# Reshaping a minibinder interface against a bacterial peptidase M41 domain-containing protein

The target is a bacterial peptidase M41 domain-containing protein, possibly one domain of it: MSGDVQPADPHFRELGGGLLAMNEQRRWLREDDELLEMTAYHEAGHALMAFHVGARVRSMSLSPDADGRKERYAEVAVEWPRERFATREYQVKAIQVALAGPAAEMHHRGEPFHPGFVSEWAADWQAAWEATECLAHEPAQRIRLLEHWTSYVYQWLDRTEHWAALAAIVDHLLAHEHVEGSEIDDLVGPWLG

The starting design is a 63-residue minibinder: MMRLLELRYGKSMKELELDNLEIELEAIEYDLANGYDGSDNPKFDYKEEKKLIKKEIKEVKAE

Predicted structure:
Amino acid sequence: MSGDVQPADPHFRELGGGLLAMNEQRRWLREDDELLEMTAYHEAGHALMAFHVGARVRSMSLSPDADGRKERYAEVAVEWPRERFATREYQVKAIQVALAGPAAEMHHRGEPFHPGFVSEWAADWQAAWEATECLAHEPAQRIRLLEHWTSYVYQWLDRTEHWAALAAIVDHLLAHEHVEGSEIDDLVGPWLG
Amino acid sequence: MMRLLELRYGKSMKELELDNLEIELEAIEYDLANGYDGSDNPKFDYKEEKKLIKKEIKEVKAE
């Protein structure tokens, strides 16, 4: 059974202690070397945007390279203070976080593919789509919102300081296979602050 | 043939933020003009959200 980690969920999800949590896990075959770096950029996109919008990155991880397993995985866990984000603001910010994974891959590849047409990004797109339910009634308007926020996030990541912060997260994750939330603060703060 | 995202090059982050706020406002106004008032979701008050978005647009423009 492959249900070790749940996909990211930008909607309110109840946890004890007044926090909402979103987890995302991505898996790939070890032999596909380029997918390791691509995945690291994807997860770093989520983490950096979560930090930027005021959510909390709890942790990021990679499956241990030393275990030799055929399948590798990466994971990011984000927490949202429930009382702060019980409004439209939360939905907009959650969309930006969800789209930042694909946007980081787009930027890393240099190919700004529309994320609604990329099967590898379907979970992120679905999460963003669901978050638009309270923002607009008509599907065409919901798509328009997502396209504009994708463009916003992509261009935000394209800023030199922001990309440097993302690259710092990627380097740390690849080197140590784990990033604690407090380490995100240290890696990102000098570039954004 | 791959579908590409249309990027809005040449805009500052302030301009991109304003564009996003204006699109949010347009979506609410479109729904209202077509008879949807958002009342089926008690957590979201379209009238209040419209007011807040307009306020934020003014604040961003004044920066």

The binder's N-terminal loop runs along target P112, F113 and H114. Its first helix lies against the target helix bearing R144, H148, W149 and Y152, while its second helix meets target R88. Below, positions up to 63 belong to the binder and higher numbers to the target.

Every structure, and every gain, loss or tie, is calculated rather than measured. Each candidate is made from and compared with the incumbent, the best design so far.

## 1. Positions 6 and 28

With E to P at position 6 and I to V at position 28, computed binding goes down. In the loop, E6 only grazes target S151, and P6 has no stable partner. On the first helix, V28 meets target E89 where I28 meets R88, and the binder shifts. Neither mutation can be blamed individually.

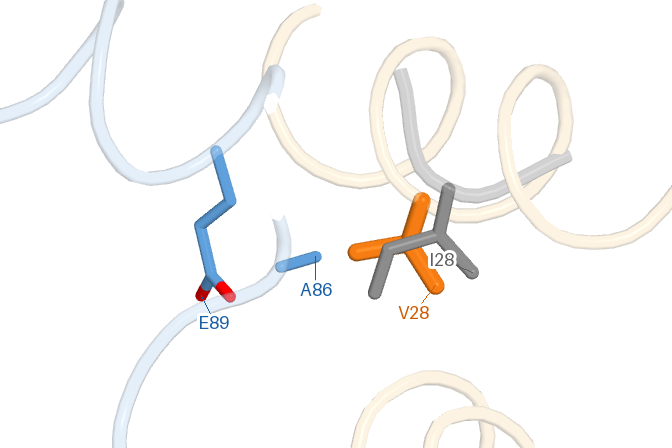
I to V at position 28 near target A86 and E89, with the old binder overlaid on the new pose (old side chain gray, new orange, target blue). The close-ups each come from a single predicted structure, whose polar contacts are dashed; the text goes by what most predictions agree on, which may be fewer bonds.

## 2. Position 26

E to Y at position 26 is expected to reduce affinity. The first helix loses its salt bridge to target R144, the tyrosine finds no lasting contact, and the binder moves. The negative charge probably helps position this helix.

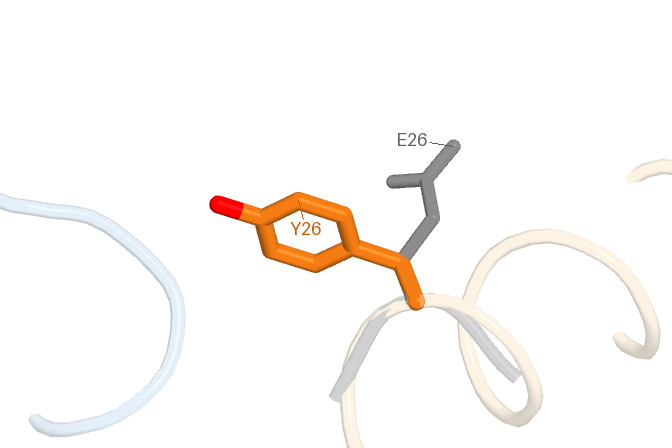
E to Y at position 26, old binder overlaid on the new pose, with no target residue near enough to draw.

## 3. Position 23

Computed binding goes up with I to V at position 23, making this candidate the incumbent. The first-helix residue keeps target H148 but releases L145, while binder Y9 gains target Y154. A smaller hydrophobic side chain may let the helix settle more comfortably.

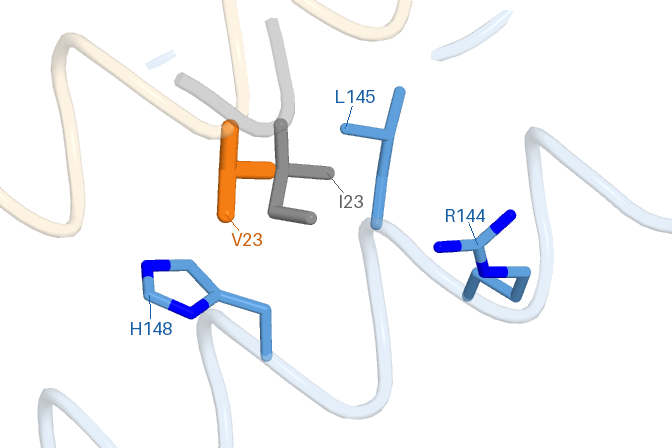
I to V at position 23, with target R144, L145 and H148.

## 4. Position 2

M to F at position 2 leaves computed binding essentially unchanged, so methionine stays. Both loop residues rest against target F113, suggesting that either hydrophobic side chain serves.

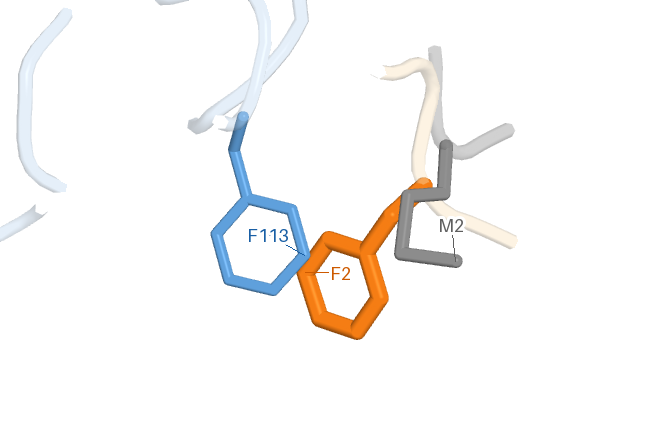
M to F at position 2, beside target F113.

## 5. Position 49

E to K at position 49 sends computed binding sharply down. This second-helix residue leaves target R88 for a salt bridge with E89, close to the positive K93, and the binder shifts. Repulsion in this basic neighbourhood plausibly outweighs the new pairing.

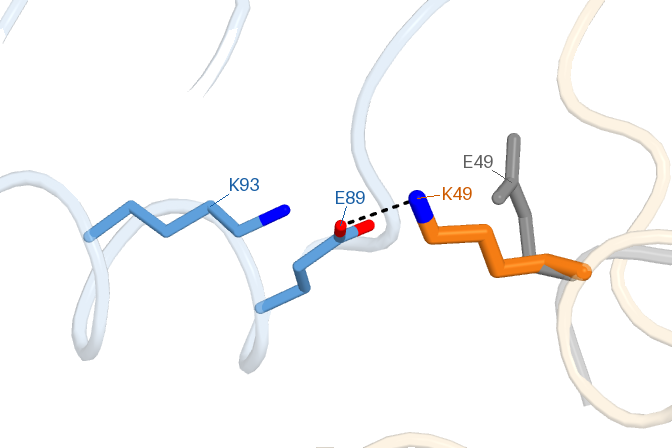
E to K at position 49 near target E89 and K93, old binder overlaid on the new pose.

## 6. Positions 4 and 5

Together, L to Y at position 4 and L to I at position 5 are expected to enhance affinity, and both are kept. Y4 retains target F113, adding contact with P112 and a hydrogen bond to E111. I5 preserves the backbone hydrogen bond to P112 and now also packs against it. Either mutation could be tightening the loop's fit.

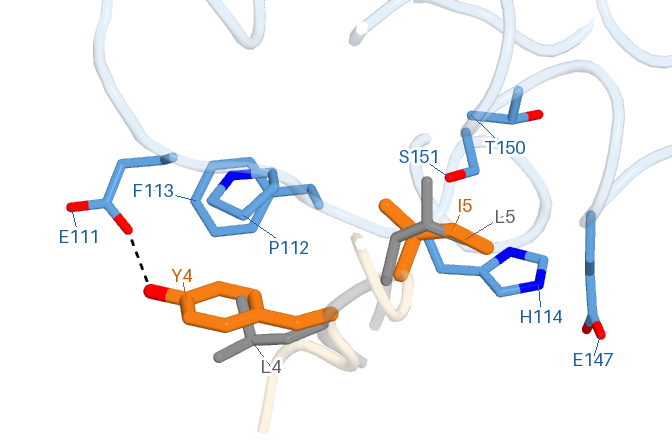
L to Y at position 4 and L to I at position 5, with target E111 to H114, E147 and T150.

## 7. Position 20

With N to T at position 20, computed binding goes down. On the first helix, asparagine hydrogen-bonds to target H148 and W149 and touches Y152, whereas threonine merely rests against W149. The branched side chain may lack the reach to engage H148.

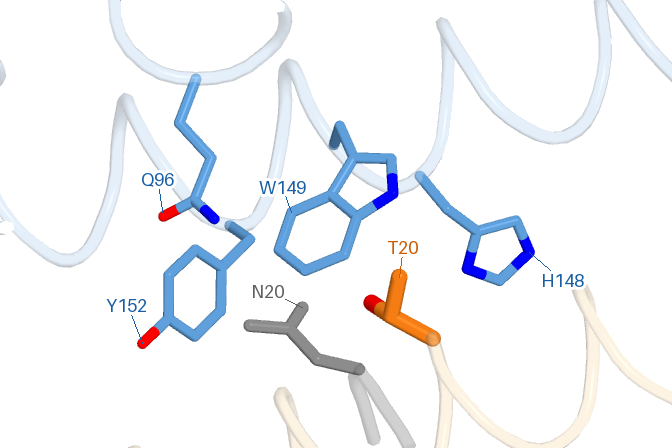
N to T at position 20, with target H148, W149 and Y152.

## 8. Positions 23 and 31

V to Q at position 23 with D to T at position 31 is expected to reduce affinity greatly. In the incumbent, V23 touches target H148 and D31 hydrogen-bonds to the H137 backbone. The candidate cannot be placed reliably, so its contacts offer no explanation.

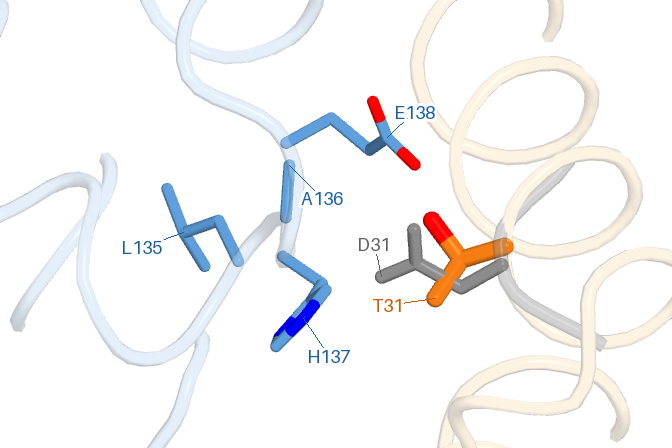
D to T at position 31 near target L135 to E138, with the candidate overlaid on the incumbent's pose.

## 9. Position 36

Computed binding goes down with Y to L at position 36. Both loop residues lie against target H137, so the contacts do not explain the loss, although an aromatic ring may suit histidine better.

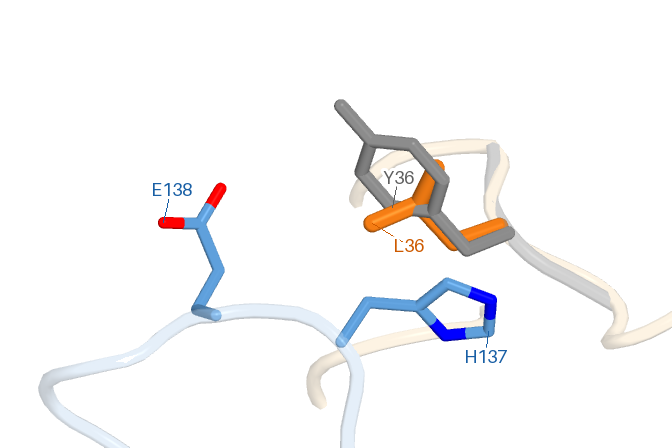
Y to L at position 36, with target H137 and E138.

## 10. Positions 20 and 31

N to A at position 20 with D to Q at position 31 leaves computed binding about level, and neither is kept. Alanine forfeits the hydrogen bonds to target H148 and W149. Glutamine retains the bond to the H137 backbone and adds one to that of L135. The effects may cancel.

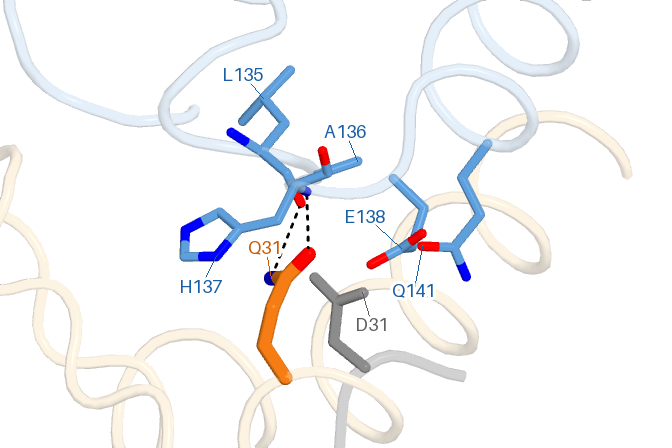
D to Q at position 31, with target L135 to E138 and Q141.

## 11. Position 17

E to K at position 17 is expected to enhance affinity and enters the incumbent. On the first helix, a hydrogen bond to target Y152 gives way to packing against W149 and Y152, aromatic partners suited to lysine's long chain. Binder R8 gains hydrogen bonds to target H148 and S151 while N20 loses its bonds to H148 and W149, so the benefit may be partly indirect.

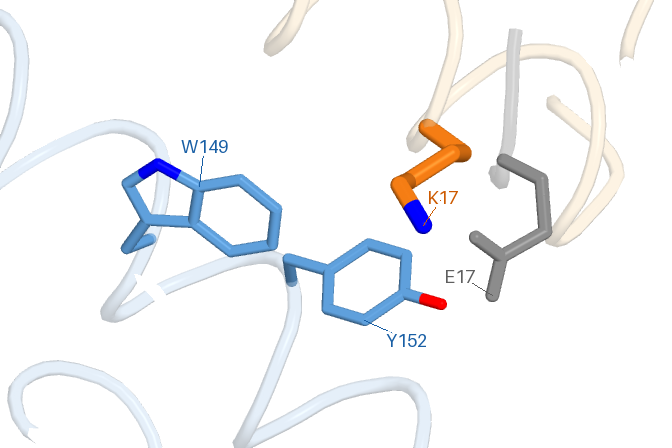
E to K at position 17, with target W149 and Y152.

## 12. Positions 41 and 56

With N to G at position 41 and E to A at position 56, computed binding goes far down, and no reliable placement emerges. The incumbent's N41 only brushes target C134, but E56 forms a salt bridge with R88. Losing that charge, loosening the loop with glycine, or both could be responsible.

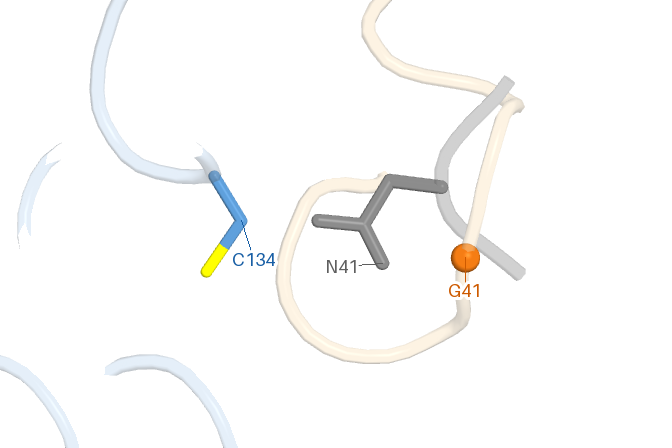
N to G at position 41 near target C134, with the candidate overlaid on the incumbent's pose.

## 13. Position 56

On its own, E to W at position 56 is expected to reduce affinity severely, again leaving the pose uncertain. Both small and bulky replacements now accompany large losses, suggesting that the second helix needs this charge opposite target R88.

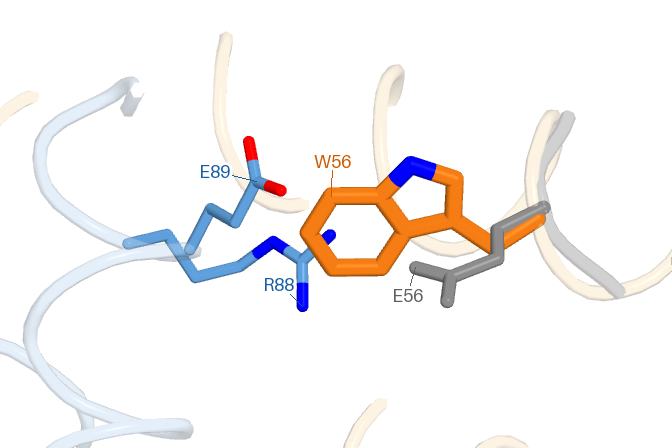
E to W at position 56 near target R88 and E89, with the candidate overlaid on the incumbent's pose.

## 14. Positions 8 and 46

R to I at position 8 with Y to W at position 46 brings computed binding down. I8 trades arginine's hold on target H148 for P112 and Y154, and the shifted binder loses the contacts of M2 and R3 with F113, H114 and F117. Position 46 stays marginal to the interface, making position 8 the likelier, though unproven, cause.

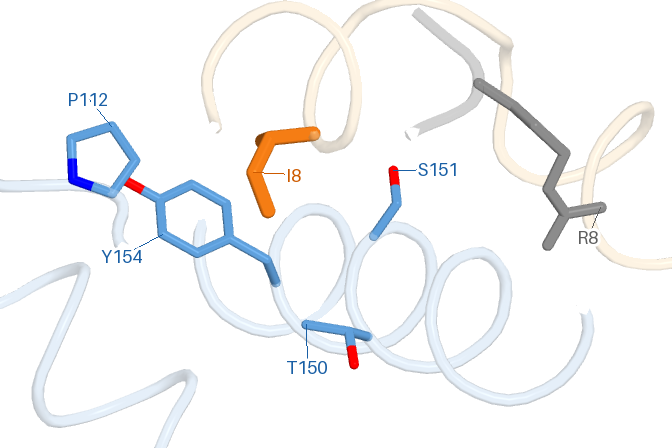
R to I at position 8 near target P112, S151 and Y154, old binder overlaid on the new pose.

## 15. Position 49

With E to F at position 49, computed binding goes up, and the mutation is kept. Phenylalanine gives up a salt bridge to target R88 but still lies against it and reaches C134. Nonpolar packing apparently repays the lost charge, perhaps because E56 still pairs with R88.

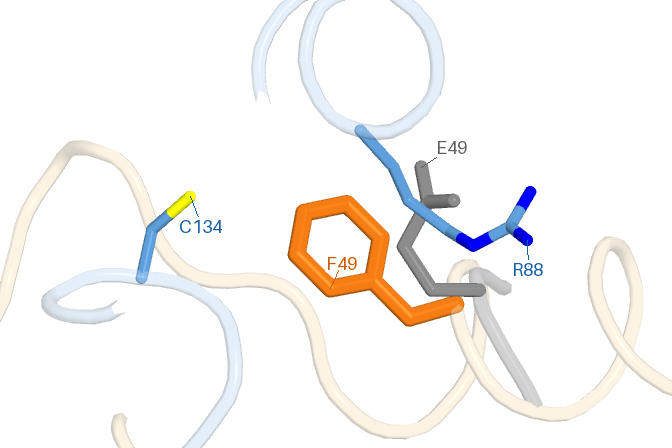
E to F at position 49, with target R88 and C134.

## 16. Positions 13 and 49

M to D at position 13 with F to W at position 49 is expected to reduce affinity substantially. Methionine's packing across target Y152, Q155, W156 and R159 shrinks to a salt bridge with R159, while W49 keeps R88 but loses C134. Both mutations sacrifice packing, and their shares cannot be separated.

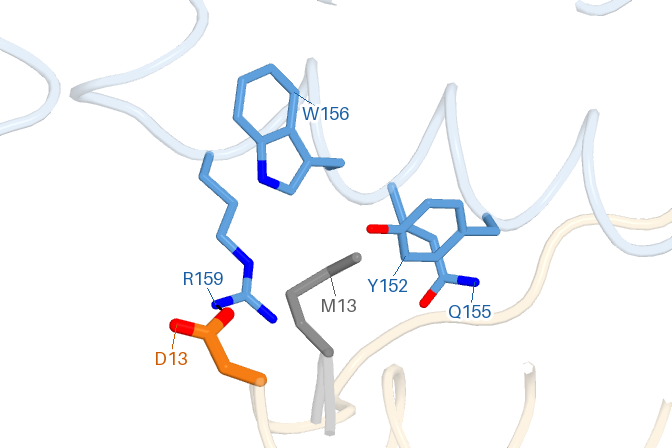
M to D at position 13, with target Y152, Q155, W156 and R159.

## 17. Position 5

After I to A at position 5, computed binding goes down. Isoleucine nestles among target P112, H114, E147 and T150, whereas alanine holds none of them steadily. Binder M2 and R3 also lose contacts, suggesting that I5 anchors the loop.

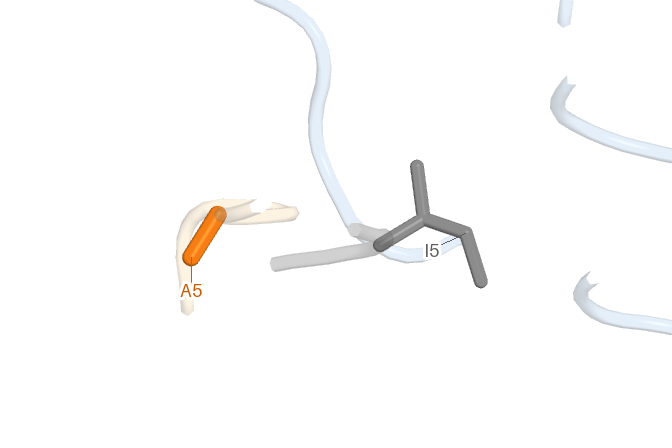
I to A at position 5, old binder overlaid on the new pose, with no target residue near enough to draw.

## 18. Position 5

I to Y at position 5 drives computed binding steeply down. Tyrosine still touches target P112 but loses the backbone hydrogen bond, exchanging isoleucine's other partners for M106, S151 and Y154. The preceding binder residues change partners too, so the ring is probably too large for the original site.

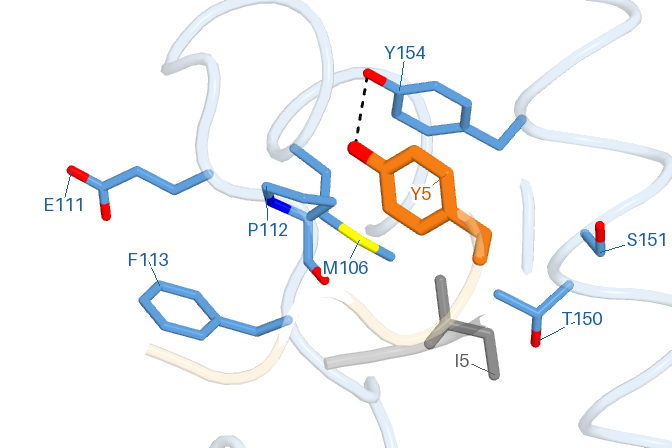
I to Y at position 5, with target M106, P112, S151 and Y154.

## What the target favors

The best design is candidate 15, which carries Y4, I5, K17, V23 and F49 and is predicted to bind far better than the start: MMRYIELRYGKSMKELKLDNLEVELEAIEYDLANGYDGSDNPKFDYKEFKKLIKKEIKEVKAE

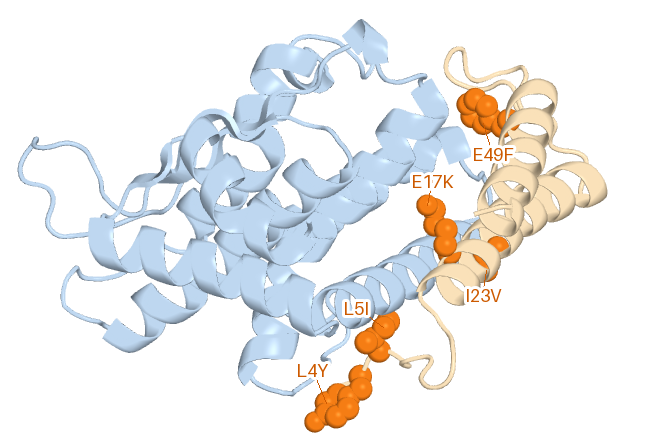
The final complex, with the target pale blue, the binder pale orange and the mutated side chains as orange spheres.

In the N-terminal loop, the predictions favor a medium-sized aliphatic anchor at position 5, with its backbone bonded to target P112, alongside Y4 and R8. On the first helix they favor K17 against target Y152, N20 and a compact V23 beside H148, and an acidic residue at position 26 facing R144. M13 and D31 also appear useful, though they are only mutated in pairs. Further along, the preferred arrangement places Y36 against target H137 and meets R88 with both F49 packing and E56 charge.

The predictions argue against very small or bulky residues at position 5, a positive charge at position 49, and removal of the acids at positions 26 and 56.